# Reshaping a minibinder against CGI121

The starting design is a helical, 64-residue minibinder that sits across the helices of CGI121, an EKC/KEOPS complex subunit from Candida glabrata. All structures here are computed, so every effect on binding is a prediction rather than a measurement.

Target sequence: MNFKIPQFPDFEISITAFENVTNSESIRSKVATLPYAFLDARMIYSQEQLYAALYRVLVEQNYNKLRTKTIHSEIMLCLSPTSNIGDAFKKFGIKEDSSTVICLHIKDRSDEPELPSLSSIVEGQEISLSKEFINQHRDIGMVGHVYKINGEMIENSTEDQVSSMIVNMIQLRGL

Starting binder: GMSLKEMLEILLKEIKKYYPDKEEFEKIEKKGISEFRKNKDNEKEVLRLIDILIIFLIIYAASQ

Backbone model:
Amino acid sequence: MNFKIPQFPDFEISITAFENVTNSESIRSKVATLPYAFLDARMIYSQEQLYAALYRVLVEQNYNKLRTKTIHSEIMLCLSPTSNIGDAFKKFGIKEDSSTVICLHIKDRSDEPELPSLSSIVEGQEISLSKEFINQHRDIGMVGHVYKINGEMIENSTEDQVSSMIVNMIQLRGL
Amino acid sequence: GMSLKEMLEILLKEIKKYYPDKEEFEKIEKKGISEFRKNKDNEKEVLRLIDILIIFLIIYAASQ
Repeated sequence: MNFKIPQFPDFEISITAFENVTNSESIRSKVATLPYAFLDARMIYSQEQLYAALYRVLVEQNYNKLRTKTIHSEIMLCLSPTSNIGDAFKKFGIKEDSSTVICLHIKDRSDEPELPSLSSIVEGQEISLSKEFINQHRDIGMVGHVYKINGEMIENSTEDQVSSMIVNMIQLRGL
Repeated sequence: GMSLKEMLEILLKEIKKYYPDKEEFEKIEKKGISEFRKNKDNEKEVLRLIDILIIFLIIYAASQ
């Protein structure tokens, strides 16, 4: 899935999802050298959450405020409710046991290097990102623990309300 | 022209229309006003604040 953000016309975002991934340990060991971000799908609660982090990365890029080495690694920090870089990578990035993964590429249209093929990197089944995919693979317990939203609050709130709490934490962190 | 303060006020009013949770919106509004006051003499930081707040409109107004 490819899309652009109106505020940042020089960038195009690509999102590709994978199921039944068998080589997450291998991917994780080399991810720092790849022009991709690999997220553990268990930590993605909603499309709004993912888009909020992606939009925020582009804001930080535009104002020269990246705190990590690359625009791709910054996605994990922007997802995080805290400012700890290592914790963000640990919580949101691909894990050794990840079987469902979301792969992200932020393309700068003014600089178009060749990309290594995802089929050469990921051993798994490629699938389109969708609301159904997100709902099927998220771990609400893990999400609640990381964002400090207790189980009762989640049970007593709509999906849109929980999503908006997460979006708030992503957007208001670092203000 | 419109001042950056006026842009912020209009933006917050527009976000309020689409925001799904009024208690969560109050947090956005308070933080936006606070950050503007803190950074009012730094145009770059005010523009960054405005761009961050625009994200709320992109996410919630686009779902209409």

The binder's third helix supplies most of the interface. Its early turns meet target E60, Y63 and K65, while its later, hydrophobic turns lie against target Q7, Y55, V59 and Q171. Helix 2 and the preceding loop follow the target's C-terminal stretch from S164 to L175. Each candidate is built from, and compared with, the incumbent: the best design so far.

## 1. L47→F, R48→D, Y60→N

With L47→F, R48→D and Y60→N, predicted affinity worsens sharply. No reliable pose emerges, so only the old contacts offer clues. Binder R48 forms a salt bridge with target E60, and aspartate could turn that attraction into repulsion, though the other mutations may contribute.

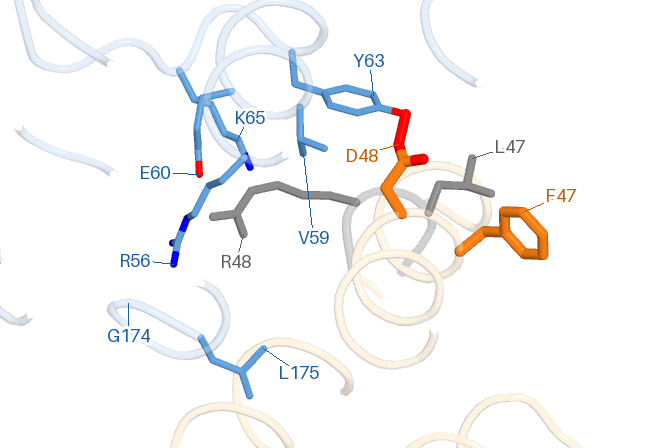
R48→D and L47→F near target E60, Y63 and K65, with old side chains gray, new ones orange and target residues blue. Dashes in these pictures mark polar contacts in a single prediction; the text follows the consensus of the predictions, so the two can differ.

## 2. I54→L, F56→I

The consequence of I54→L and F56→I is slightly weaker modelled binding. Leucine loses isoleucine's contact with target Q7, while position 56 keeps target Q171 and trades V167 for L172. Binder Y19 also loses its hydrogen bonds to the target, another possible cost.

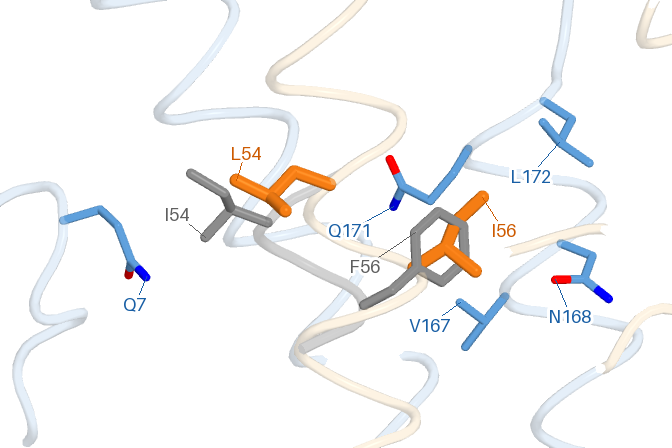
F56→I and I54→L beside target Q7, V167, Q171 and L172.

## 3. D21→L, L47→K

Given D21→L and L47→K, affinity is expected to increase, and this becomes the incumbent. In the binder's loop, aspartate only grazes the target, whereas leucine rests on target Q161 and M165. Neighboring binder P20 settles against target D160 and S164. Lysine 47 retains the existing contacts with target Y63, so better loop packing is the likelier explanation.

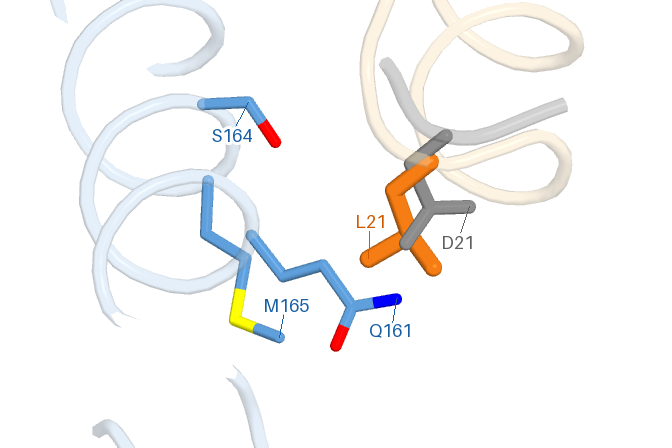
D21→L with target Q161, S164 and M165.

## 4. I28→A, E35→F, I55→S

The candidate carrying I28→A, E35→F and I55→S has similar predicted affinity to the incumbent, which stays. Position 28 shifts from target N168 to L172, and serine 55 keeps target Y55 but loses Q171. In helix 2, phenylalanine replaces glutamate against target L175, a more natural partner for a leucine.

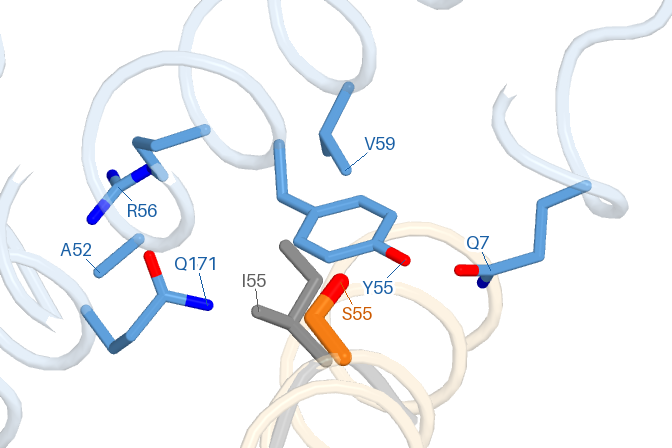
I55→S among target Q7, Y55 and Q171.

## 5. Y19→A, I54→L

After Y19→A and I54→L, computed affinity is far worse. Alanine removes the loop tyrosine's packing and hydrogen bond at target S164. Leucine 54 again loses target Q7 and only brushes Y55. Loosening both patches together may explain the drop.

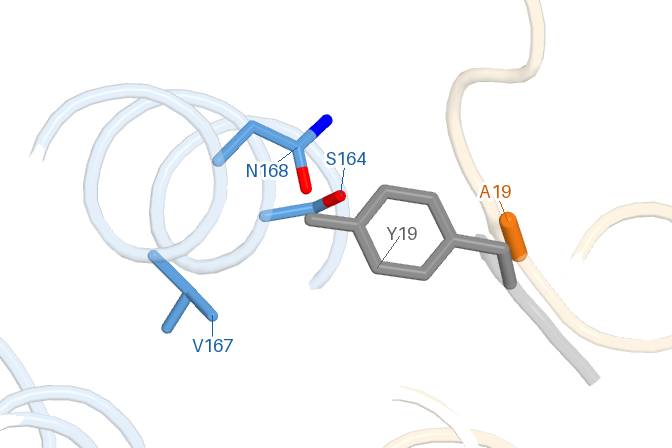
Y19→A near target S164, V167 and N168.

## 6. I28→A, I55→S

The result of I28→A and I55→S is much weaker predicted binding. As in candidate 4, the smaller side chains give up packing on target N168 and Q171. The two candidates differ only by E35→F, so phenylalanine appears to compensate in this setting, perhaps by covering target L175 better.

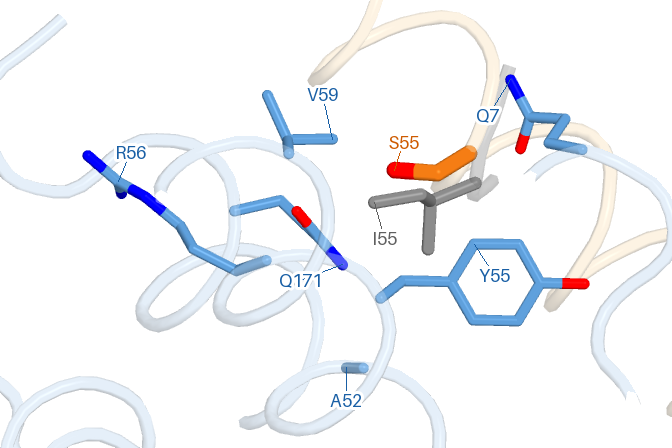
I55→S beside target Y55, R56 and Q171.

## 7. L49→V, I55→Q

With L49→V and I55→Q, affinity is expected to fall steeply. The shorter valine hardly reaches target L175. Glutamine keeps target Y55 and Q171 and adds A52, but burying its polar amide without a hydrogen bond to the target may be costly.

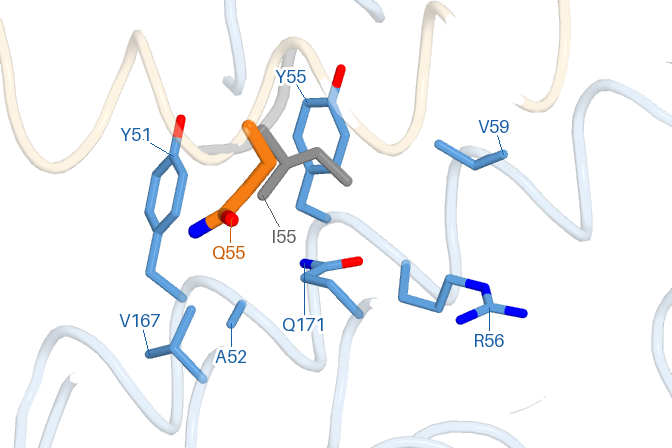
I55→Q among target A52, Y55 and Q171.

## 8. K44→R, I55→S, F56→I, S63→A

The combination K44→R, I55→S, F56→I and S63→A roughly matches the incumbent's modelled affinity and is not kept. Arginine stays on target Y63, and binder position 63 still lacks a steady partner. Isoleucine 56 retains only target Q171 from phenylalanine's broader footprint. Serine 55 now hydrogen-bonds to target Q7, possibly offsetting the lost packing.

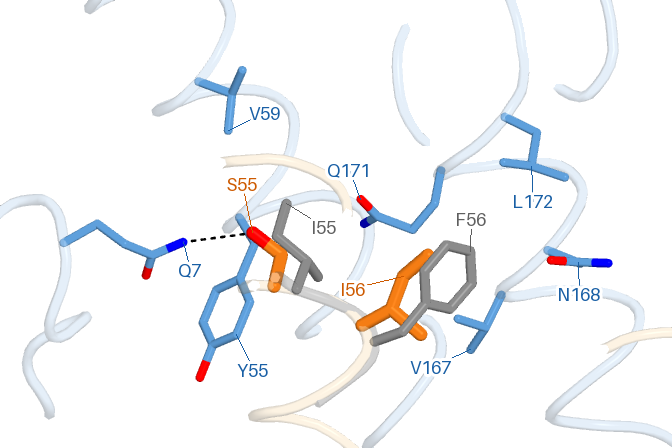
I55→S and F56→I with target Q7, Y55 and Q171.

## 9. I28→A, N42→D, L57→A, S63→A

Following I28→A, N42→D, L57→A and S63→A, predicted affinity worsens greatly. Alanine 28 scarcely reaches target N168, where isoleucine sits, and binder Y19 leaves target S164. Binder positions 42, 57 and 63 have little or no target contact, although trimming L57 might weaken the binder's own fold.

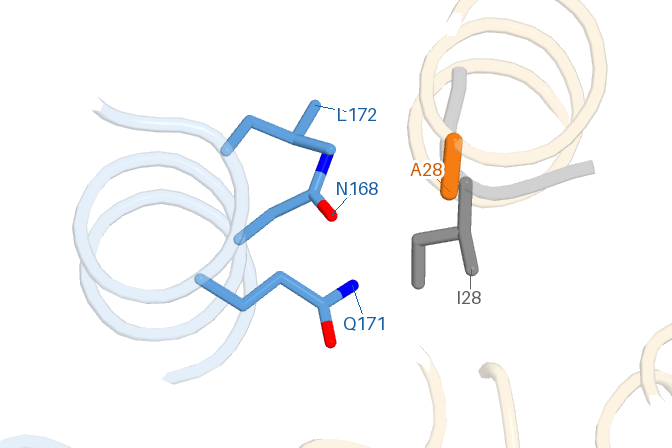
I28→A near target N168, Q171 and L172.

## 10. P20→Y, E24→S, E45→L, I58→F

The effect of P20→Y, E24→S, E45→L and I58→F is far weaker computed binding. The binder's placement becomes uncertain. Leucine 45 cannot keep the salt bridge to target K65, and serine 24 may be too short to hydrogen-bond with target N168. The new rings might also crowd target S164 and Y55, but these effects cannot be separated.

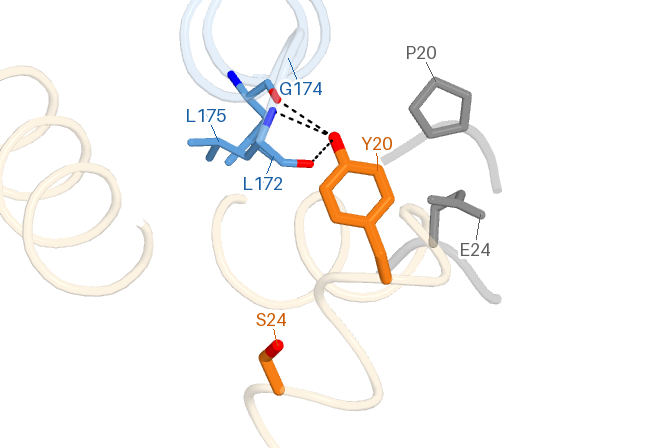
P20→Y and E24→S with target L172, G174 and L175, the old binder superimposed on the new pose.

## 11. E35→F, K44→R, Y60→F

Given E35→F, K44→R and Y60→F, affinity is predicted to rise slightly, and all three carry forward. Phenylalanine 35 lies on target L175, arginine 44 adds a hydrogen bond to the backbone of target Y63, and phenylalanine 60 meets target V167 as well as S164. Each is chemically plausible, but their shares of the gain are unknown.

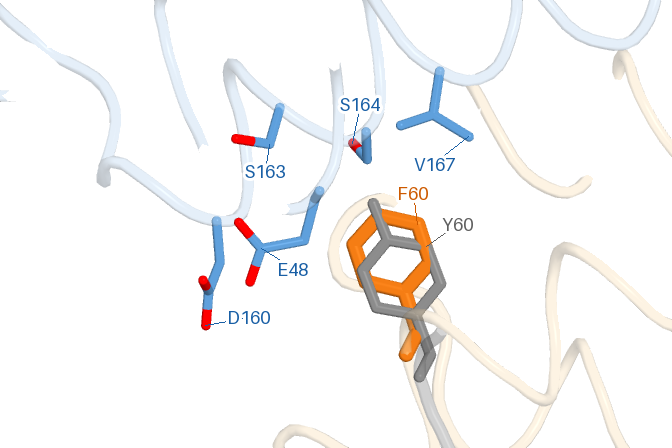
Y60→F beside target S163, S164 and V167.

## 12. M2→L, D41→N, I55→S, S63→A

The candidate with M2→L, D41→N, I55→S and S63→A has similar computed affinity, leaving the incumbent in place. Binder positions 2 and 41 make no lasting target contact, and 63 still only skims target E48. Serine 55 again exchanges packing on target Q171 for a hydrogen bond to Q7, apparently an even trade.

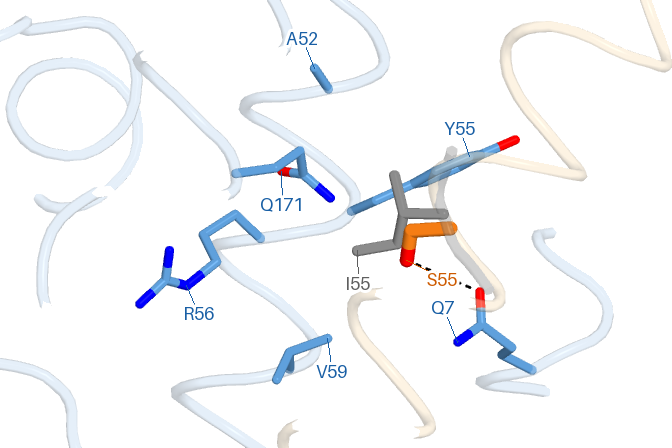
I55→S near target Q7, Y55 and Q171.

## 13. F35→Y, I52→D, I58→M

After F35→Y, I52→D and I58→M, modelled affinity is much worse. There is no trustworthy pose to inspect. Binder I52 normally nestles among target R56, Q171 and L175, and burying a charge there is the leading suspect. The mutations at 35 and 58, facing target L175 and Y55 in the incumbent, are chemically milder.

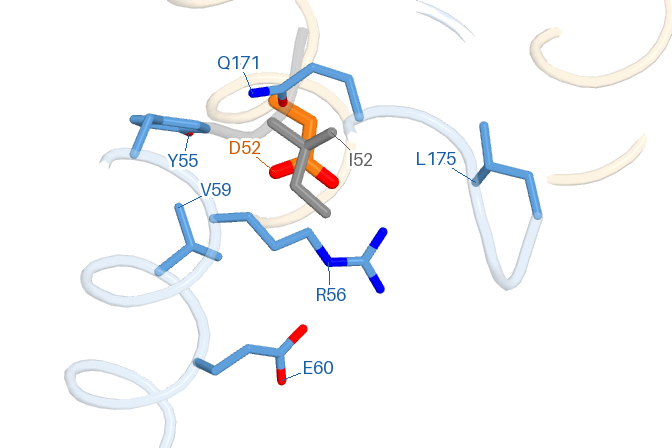
I52→D among target R56, V59, Q171 and L175.

## 14. Y19→A, D41→N, I55→S, F56→I

The consequence of Y19→A, D41→N, I55→S and F56→I is slightly stronger predicted binding, making this the incumbent. Alanine 19 gives up target S164 and N168, serine 55 hydrogen-bonds to target Q7, and isoleucine 56 keeps only target Q171. Position 41 stays off the interface.

Binder I59 now reaches target V167 and binder S63 meets target E48, so smaller side chains may let the end of helix 3 settle closer. Y19→A also appears in candidate 5, suggesting that its effect depends on the surrounding sequence.

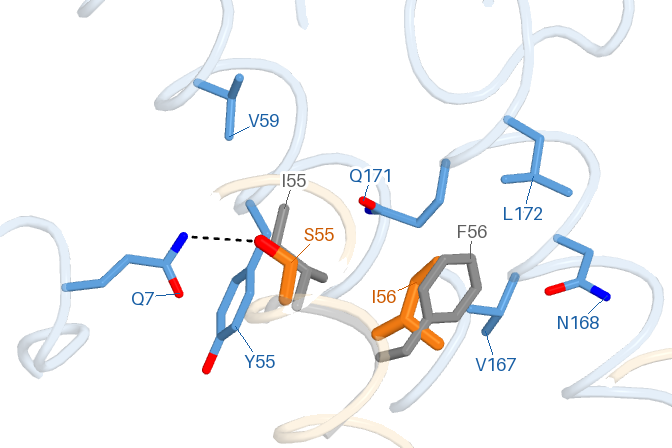
I55→S and F56→I beside target Q7, Y55, V167 and Q171.

## 15. E24→Y, D51→Y

With E24→Y and D51→Y, affinity is expected to decrease. Both rings find surfaces to lie on, with tyrosine 51 reaching target Q7 and F8. However, the carboxylates' hydrogen bonds to target N168 and Y63 disappear, and binder K47 loses target Y63. The added bulk seems a poor substitute for those polar contacts.

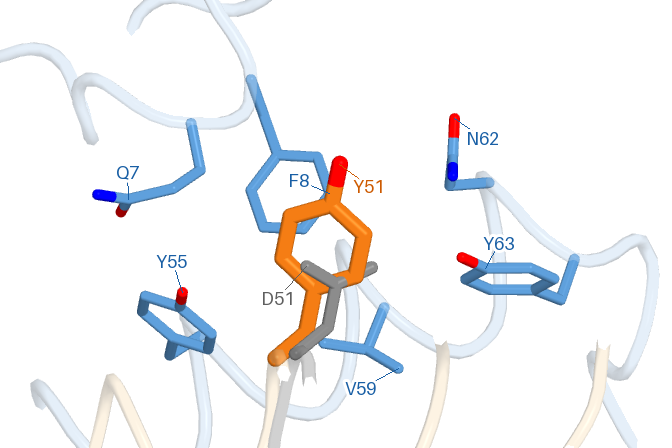
D51→Y with target Q7, F8, Y55 and Y63.

## 16. L21→T, F60→H

The candidate bearing L21→T and F60→H has lower predicted affinity than the incumbent. Threonine keeps target Q161 but loses M165. Histidine hydrogen-bonds to target S164 but leaves V167. Both swap hydrophobic contact for polarity, which probably suits this patch less well.

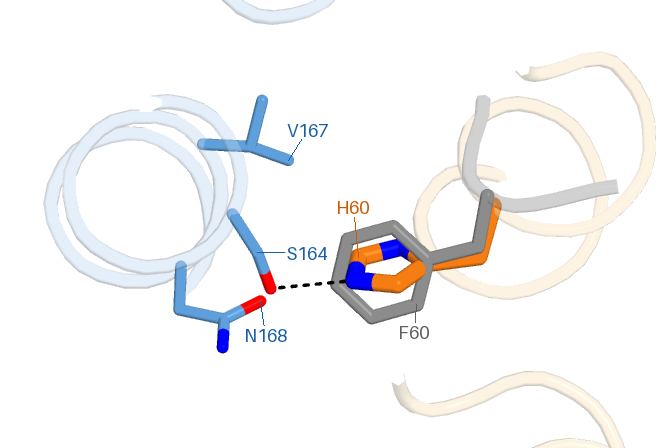
F60→H near target S164, V167 and N168.

## 17. R48→I, D51→S, I52→Q, S63→Y

Following R48→I, D51→S, I52→Q and S63→Y, computed affinity worsens sharply. Isoleucine 48 preserves packing but loses the salt bridge to target E60, and serine 51 loses target Y63. Glutamine 52 replaces broad packing with a hydrogen bond to the backbone of target Q171. The new tyrosine's added contacts with target D160 and S163 apparently cannot compensate.

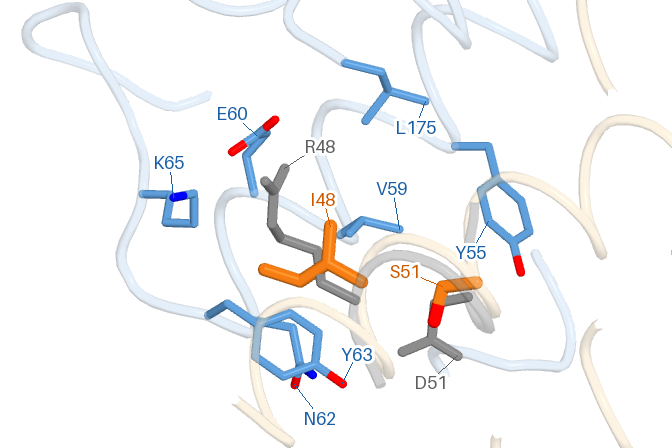
R48→I and D51→S among target V59, E60, Y63 and K65.

## The resulting design

Candidate 14 is the best overall, with far better predicted binding than the start. It carries Y19→A, D21→L, E35→F, D41→N, K44→R, L47→K, I55→S, F56→I and Y60→F.

Final binder: GMSLKEMLEILLKEIKKYAPLKEEFEKIEKKGISFFRKNKNNEREVKRLIDILISILIIFAASQ

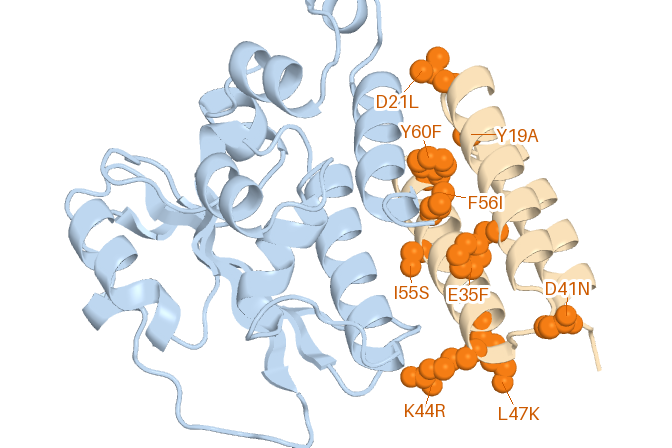
The whole final complex, with the target pale blue, the binder pale orange and side chains that differ from the start as orange spheres.

## What CGI121 wants from a binder

Because mutations arrive in groups, most preferences are inferences. On helix 3, the predictions favor charged side chains with specific partners: binder E45 with target K65, binder R48 with target E60, and binder R44 and D51 with target Y63. Further along they favor hydrophobic packing, with binder I52 against target Q171 and L175, binder I54 against target Q7, and binder I58 and I59 against target Y55. Position 55 can take isoleucine or, where it hydrogen-bonds to target Q7, serine.

Along the target's C-terminal stretch, they favor nonpolar partners: binder L21 for target M165, binder F35 for target L175, and binder F60 for target V167. Binder E24 and I28 supply hydrogen bonding and packing at target N168.

The predictions argue against losing the salt bridges, placing polar residues at binder positions 21 or 52, and putting tyrosines at 24 and 51. Leucine at 54, glutamine at 55, histidine at 60, and alanine at 28 without F35 likewise appear only in candidates predicted to bind more weakly.